Side-chain changes in a nanobody designed against a Mimasvirus tail fiber assembly protein

Target, the Mimasvirus tail fiber assembly protein: MFKRYEKVGGYTNVQYWKDENGTDWYDYADNASLDNMKVLVDVNNIVVGFHKDATTLVPNEATLYEVPFDEIPKDLQLVKYSYDGEKFYLTEFKEKSESIDDIKNQLFMLMLKSKLSAEEKKTFEELKVRLEEKLSK

Starting nanobody: EVQLQESGGGLVQAGGSLRLSCAASGSISSIHRMGWYRQAPGKQREVVAVIYSDGYTKYVDSVKGRFTISRDNAKNTVYLQMNSLKPEDTAVYYCNVKLGRYIYEPEWGKGTLVTVSS

The two are predicted to dock like this:
């Protein structure tokens, strides 16, 4: 799981991420192959990012998997799918498994990007509606 | 501010070749990575090839051995030599640049159309 850390000698306006093994995200992303899908999952195994080019992804509180393209669902979409490291499955939303904080984190990761794809824009709007529904209850 | 200008697109028969160029201009001290993406009709924009300032390159499998990315650091220009073109290579080709390694969003060109006829 990649988590934010304070890098010795790092730039003050940069968010730095490393995993449990000390792998720096930016070093990983620049050296990663383009021949698989990078899939980021949160603590609930919900897919919160995917791309062939890892340098486009924000790995905050997320576990990285490199997944062969033939294992990727054709309709892969943020939040719709979960991934356990072996297979994708449709995300099961239970009242206790989706908190306001989970929705805010997913929105935050999308908001770090200056531009969103069409799928990301759709996901962003769906998350906003869901957050508003939870806050009204 | 950085501005990107692509050139070299056009219509070509299958098996033919094209060379794309993209020049970056503006306030530029260095460019960490330059690359080419493409978007075919009805598909998402996808990465084709990237090149780093040290000459390290990455390609997607579908173009490996046919396409060669190169850069001229003195001109802040990236090239894509496209050989053995196939109809499946038909797309709008976009260049992009990442000025630094810690930037998630690259600067994008406006694109150049490549059409490969059978």
């Amino acid at each position: 799981m990649f988590k934010r850390y304070e890098k010795v000698g790092g730039y003050t306006n940069v968010q730095y991420w490393k995993d449990e093994n000390g792998t720096d995200w930016y070093d990983y992303a620049d050296n990663a192959s383009l021949d698989n899908m990078k899939v980021l999952v949160d603590v609930n195994n919900i897919v919160v990012g995917f791309h062939k080019d890892a340098t486009t992804l924000v790995p905050n509180e997320a576990t990285l998997y490199e997944v062969p393209f033939d294992e990727i669902p054709k309709d892969l979409q943020l939040v719709k799918y979960s991934y356990d490291g072996e297979k994708f499955y449709l995300t099961e939303f239970k009242e206790k498994s989706e908190s306001i904080d989970d929705i805010k984190n997913q929105l935050f990761m999308l908001m770090l990007k200056s531009k969103l794809s069409a799928e990301e824009k759709k996901t962003f709007e769906e998350l906003k509606v869901r957050l508003e529904e939870k806050l009204s209850k | 501010e950085v501005q990107l200008q692509e050139s070299g697109g056009g219509l070509v028969q299958a098996g033919g070749s094209l060379r794309l160029s993209c020049a970056a201009s503006g306030s530029i001290s260095s460019i960490h990575r330059m690359g080419w993406y493409r978007q075919a009709p009805g598909k998402q924009r996808e990465v084709v090839a990237v090149i780093y300032s040290d000459g390290y390159t990455k390609y997607v499998d579908s173009v490996k051995g046919r396409f060669t990315i190169s850069r001229d650091n003195a001109k802040n220009t990236v090239y894509l030599q496209m050989n053995s073109l196939k109809p499946e290579d038909t797309a709008v080709y976009y260049c992009n640049v990442k000025l630094g390694r810690y930037i998630y969003e690259p600067e994008w060109g406006k694109g150049t159309l490549v059409t490969v006829s059978s």

The site centres on a helical stretch of the target carrying D27 and D30, flanked by an aromatic patch (Y11, Y16, Y26) and by L34, D53 and T55. The nanobody meets it with all three CDRs and part of its framework. Numbering is sequential along each chain and follows no antibody scheme. All structures and binding effects described here are computed, and none is measured. Each variant is built on, and compared with, the best design so far, called the template.

1. Y52K with Y56R may render the binder less potent, according to the prediction. In CDR2, K52 keeps the tyrosine's hydrogen bond to the backbone of target D30 but loses the one to its side chain, while R56 gains a bond to target N31. Nearby, binder K58 gives up its bonds to the target backbone and binder V60 leaves target L34, losses that may outweigh the gain.

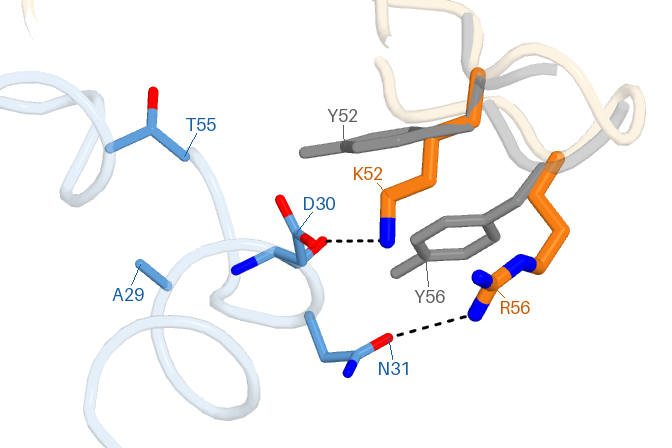
Y52K and Y56R near target D30 and N31, with old side chains gray, new ones orange and target residues blue. Throughout, dashed lines are the polar contacts of just the one model drawn; only those that persist from model to model count as bonds in the text.

2. Swap in Y56N, K58S, K98Q and R101M, and the predicted binder ends up far weaker, with no reliable placement on the target. In the template, binder K58 bonds to the backbone of target D30 and A32, K98 bonds to target T55, and R101 forms salt bridges with target D27 and D30. Removing three positive charges beside an acidic surface is a plausible cause.

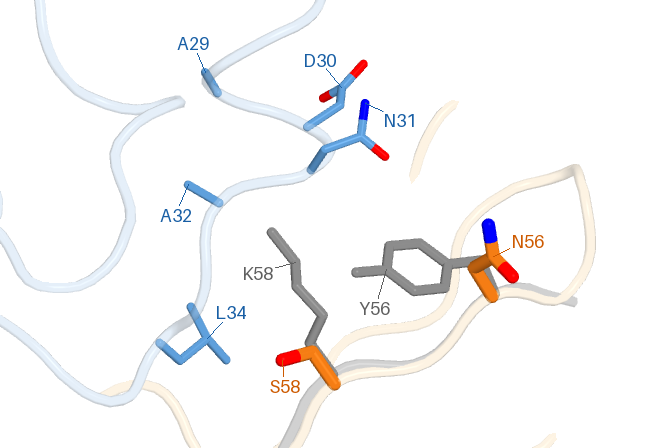
K58S and Y56N, laid onto the template's pose, near target D30, N31 and A32.

3. For K58F alone, the model expects binding to fall steeply, and the pose becomes uncertain. This CDR2 lysine lays its chain against target L34 and offers its amine to backbone carbonyls. Phenylalanine is hydrophobic but cannot donate hydrogen bonds, which suggests that the amine matters.

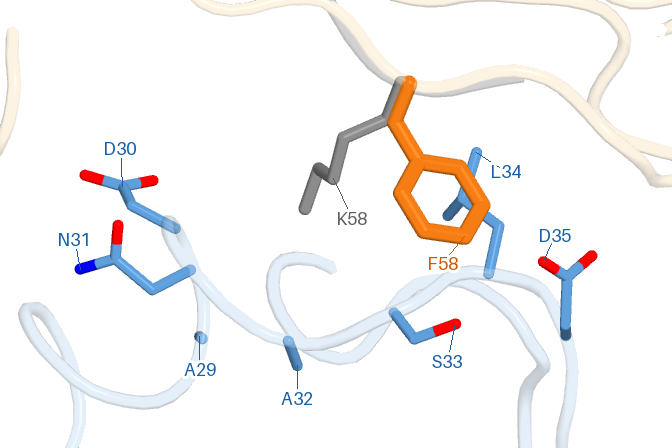
K58F, laid onto the template's pose, near target D30, A32 and L34.

4. H32Y, K58T, Y59T and R101Y together are flagged for a large predicted loss of affinity. No dependable complex emerges. The changes replace binder H32 and R101, which both engage target D30, and leave position 58 probably too short to reach the target backbone.

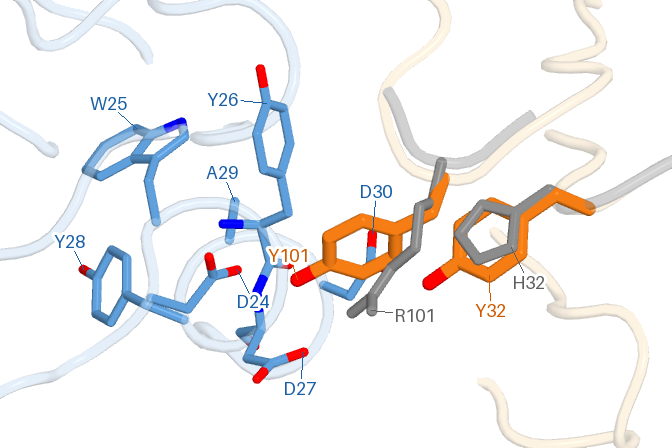
R101Y and H32Y, laid onto the template's pose, near target Y26, D27 and D30.

5. With Y52W, Y56G, Y102W and E105D, predicted affinity probably sinks far below the template's, and the pose is unresolved. Binder Y102, in CDR3, normally nestles among target Y11, V14, Y16 and Y26. Tryptophan may fit poorly there or against target D30 at binder position 52, but the effects cannot be separated.

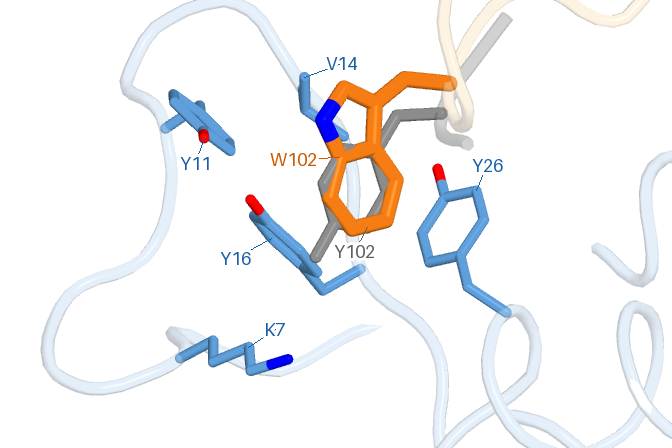
Y102W beside target Y11, V14, Y16 and Y26.

6. Y56S with Y102I may render the binder far less potent, as the model finds no convincing pose. Binder Y56 only grazes the target, so suspicion falls on position 102, where branched isoleucine offers no flat ring to the target's aromatic patch.

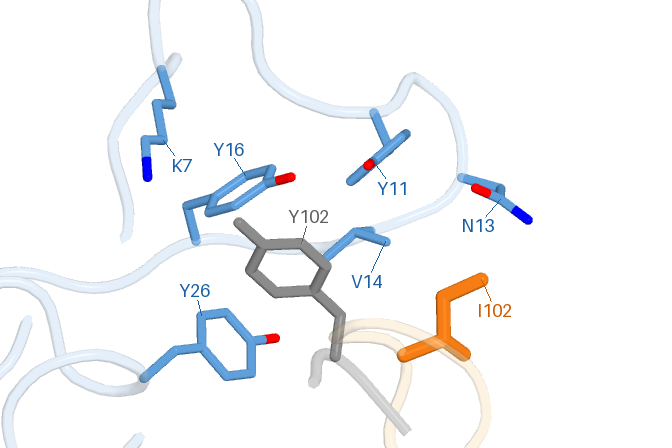
Y102I beside target Y11, V14, Y16 and Y26.

7. Swap in Y52F, Y56F, Y104H and E105R, and the modelled binder ends up weaker. Binder F52 still rests on target D30, without hydrogen bonds. In CDR3, H104 touches target W17, L57 and V58 but loses target Y26, and R105 abandons the glutamate's contact with target S114 and K115. Reduced CDR3 packing may contribute.

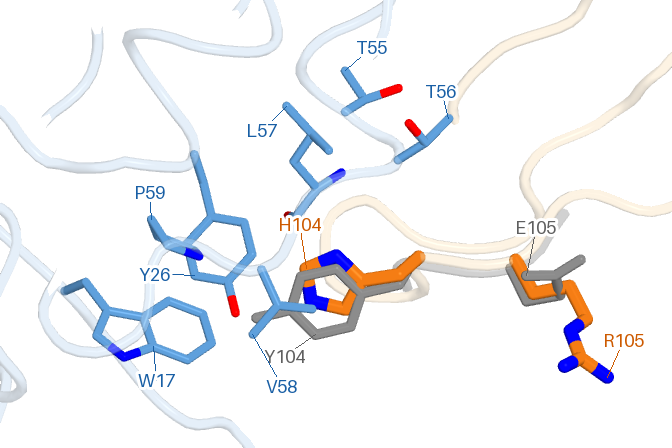
Y104H and E105R near target W17, Y26, L57 and V58.

8. For Y104F with P106F, the model expects binding to rise. Binder F104 forgoes the tyrosine's hydrogen bonds but lies against target W17, Y26, L57 and V58, and F106 reaches target T56, where proline made no lasting contact. This largely nonpolar surface appears to reward ring packing, though neither change is isolated. Both enter the template.

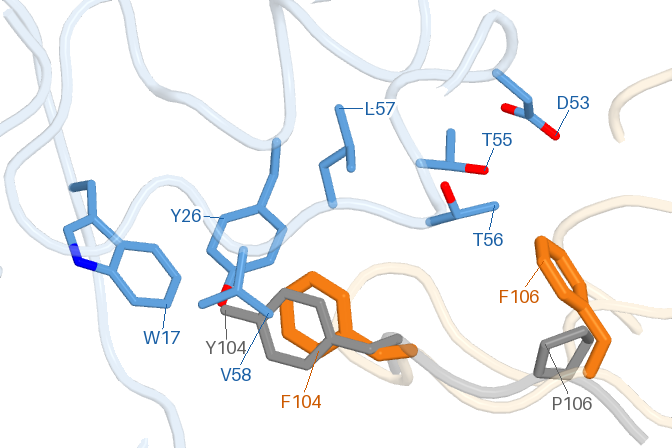
Y104F and P106F near target W17, Y26, T56 and V58.

9. H32N, R33S, R101V and F106I are flagged for a large predicted loss of affinity. The nanobody adopts a different pose, with its N32 bonding to target Q77 and L78. Losing both arginines removes salt bridges to target D27, D30 and D53, which may have helped locate it.

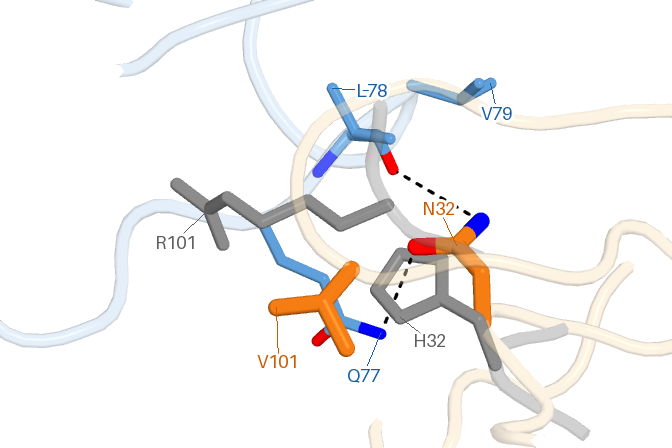
R101V and H32N, with the template laid onto the new pose, near target Q77, L78 and V79.

10. With Y52F, Y59H, R101Y and Y102S, computed affinity probably sinks far below the template's. The model cannot settle on a complex, plausibly because CDR3 loses both the charge that pairs with target D27 and D30 and the ring that covers the neighbouring aromatic patch.

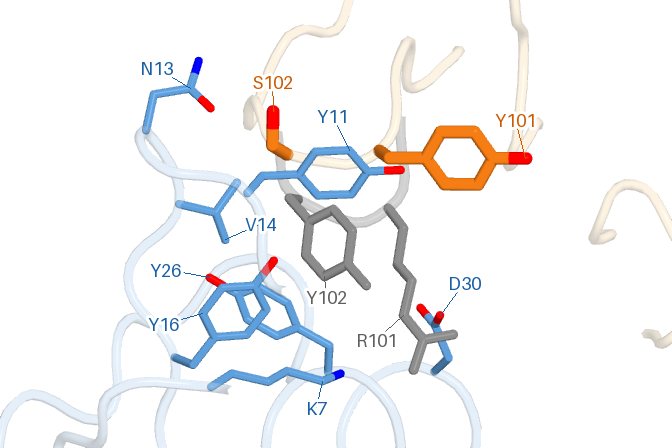
R101Y and Y102S, laid onto the template's pose, near target Y11, Y16, Y26 and D30.

11. Y59R may leave the binder about equally potent in the prediction. Either side chain merely brushes target L34 and D35, consistent with a peripheral position. A salt bridge between binder K64 and target D35 disappears, and the template is kept.

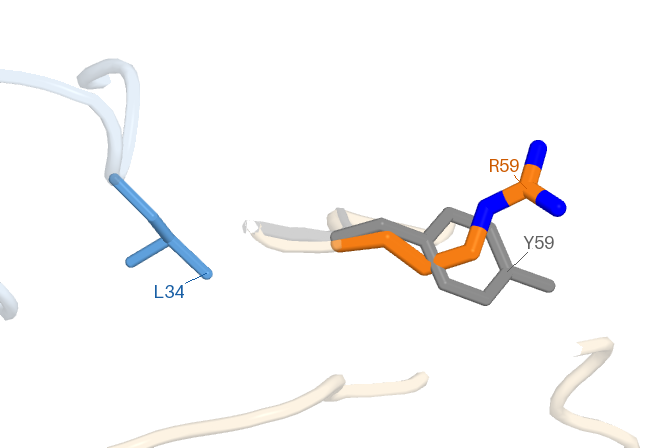
Y59R, with the template laid onto the new pose, near target L34.

12. Swap in K98L, and the predicted binder ends up far weaker, without a credible pose. This CDR3 lysine rests against target T55, a modest contact that does not explain so large an effect. Its charge or flexibility may matter.

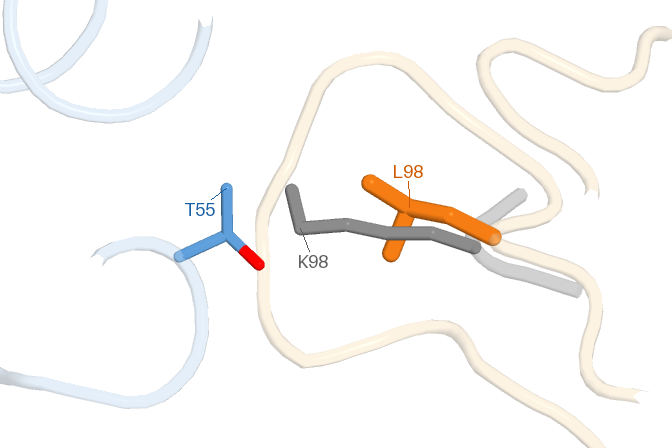
K98L, laid onto the template's pose, beside target T55.

13. For Y59I with R101D, the model expects binding to fall sharply and gives no trustworthy pose. Binder position 59 contributes little contact, so the likelier cause is the charge reversal at 101, which would set a carboxylate against target D27 and D30.

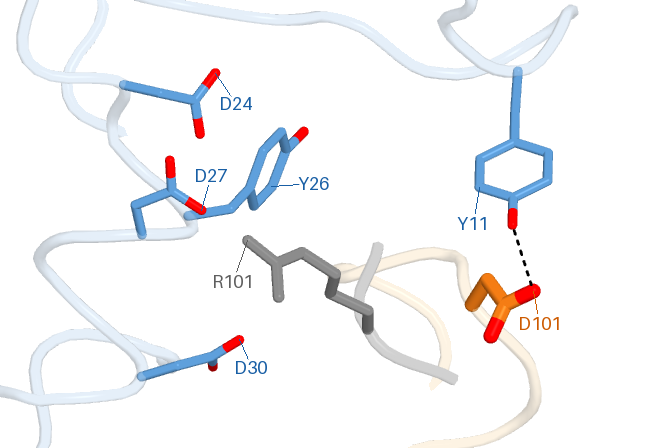
R101D beside target Y26, D27 and D30.

14. R33Q, Y56R, L99P and G100D are flagged for a predicted gain in affinity. In CDR1, Q33 keeps the bond to target T55 but gives up the salt bridge to target D53, while binder R56 bonds to target N31 and the backbone of D30. Binder P99 and D100 make no lasting contact and may instead shape CDR3. The framework exchanges polar contacts with target K52 and D53 for new ones around target L112 and S114, and binder Y52 loses its bond to the target backbone. All four changes are carried forward, with no way to divide the credit.

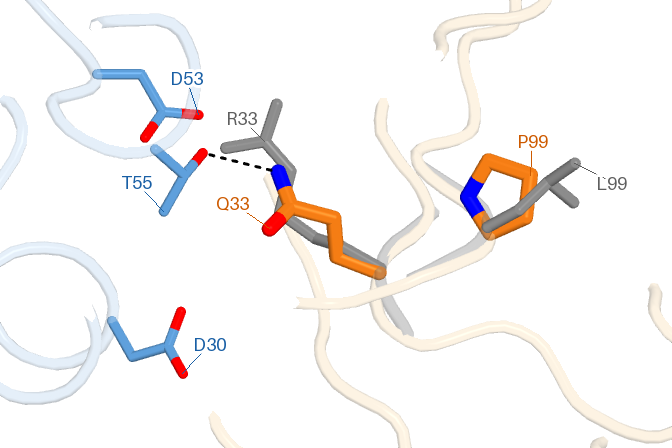
R33Q and L99P, with the previous template laid onto the new pose, near target D30, D53 and T55.

15. With Y52R and Y102T, predicted affinity probably sinks far below the template's, and no firm pose remains. Binder T102 is likely too small to cover the target's aromatic patch. Arginine at binder position 52 could in principle pair with target D30, but its effect is not separable.

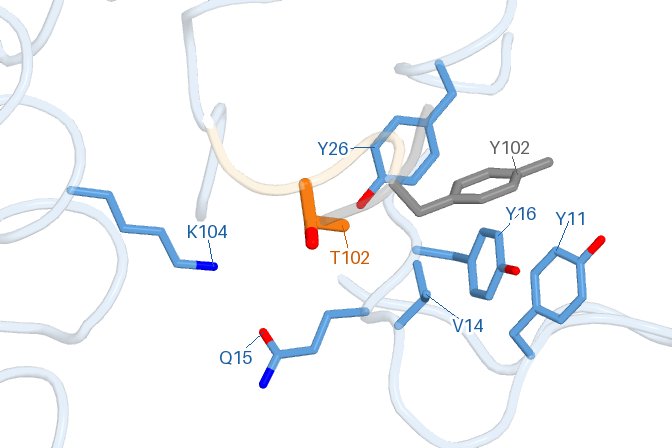
Y102T beside target Y11, V14, Y16 and Y26.

16. Y52L alone may render the binder more potent, according to the model. The template's tyrosine by now only leans on target D30, and leucine preserves that contact with less bulk. This may let its neighbours settle: binder Q33 gains a bond to target D53 and K98 meets target T55, although R56 loses its backbone bond. The change joins the template.

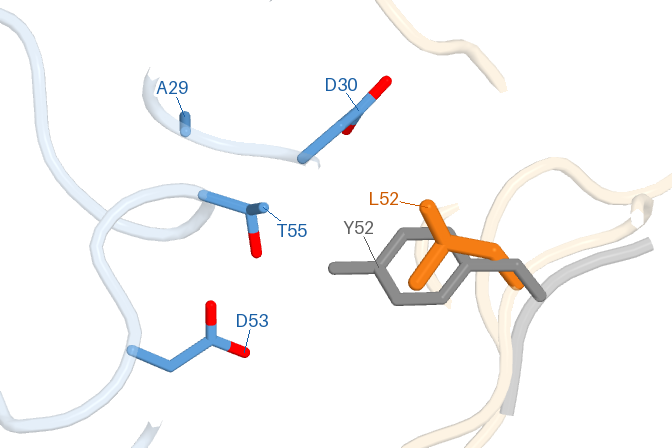
Y52L near target A29, D30, D53 and T55.

17. Swap in R56Y, K58S, K98T and F106L, and the modelled binder ends up far weaker, with its position undetermined. The changes remove the arginine bonded to target N31, the ring against target T56 and F108, and both lysines whose single replacements were already predicted to be costly.

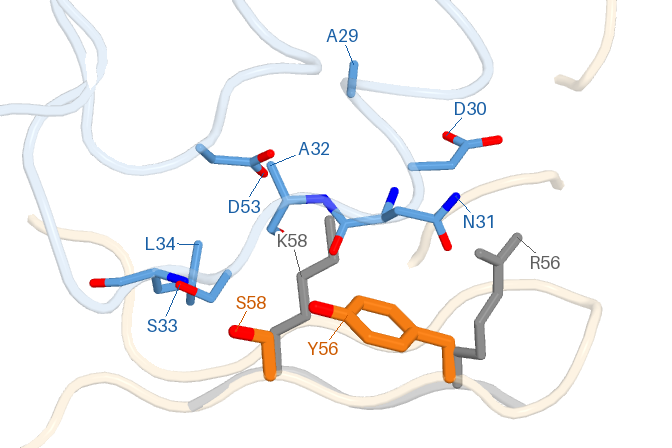
K58S and R56Y, laid onto the template's pose, near target D30, N31, A32 and L34.

The best design overall is variant 16, which carries R33Q, Y52L, Y56R, L99P, G100D, Y104F and P106F. It is predicted to bind far better than the start, through a confidently modelled interface.

Final nanobody: EVQLQESGGGLVQAGGSLRLSCAASGSISSIHQMGWYRQAPGKQREVVAVILSDGRTKYVDSVKGRFTISRDNAKNTVYLQMNSLKPEDTAVYYCNVKPDRYIFEFEWGKGTLVTVSS

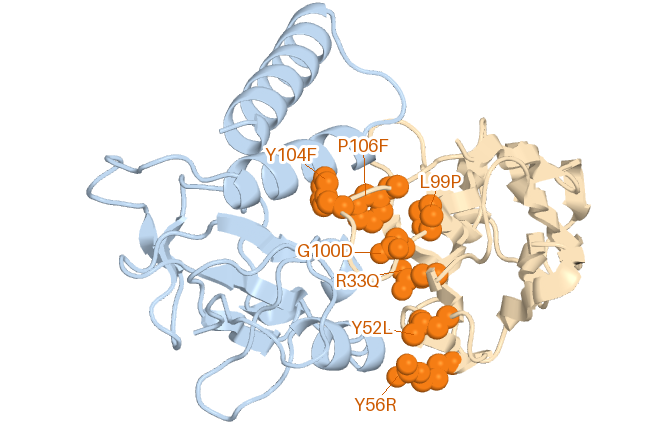
The final complex, with the target pale blue, the binder pale orange and side chains that differ from the start as orange spheres.

The predictions favor a binder that brings positive charge and hydrogen-bond donors to the region around target D30. The firmest evidence, from single changes, supports lysine at binder position 58, bonding to the backbone of target A29, D30 and A32, and lysine at 98, beside target T55. Arginine at binder 101 suits target D27 and D30, and tyrosine at 102 suits the aromatic patch, although both are only replaced in combination.

Around this core, the predictions favor leucine over tyrosine at binder position 52 in the final setting, and accept donors at 33 and 56 and either tyrosine or arginine at 59. Phenylalanines at binder 104 and 106 supply nonpolar packing. In the final model, binder F104 has moved onto the target helix bearing K104, L107 and F108, with binder F106 against target T56 and F108 and the framework against target L112. The changes to avoid are those that shorten or neutralize binder K58, K98 or R101, place an acid opposite target D27 and D30, or replace binder Y102.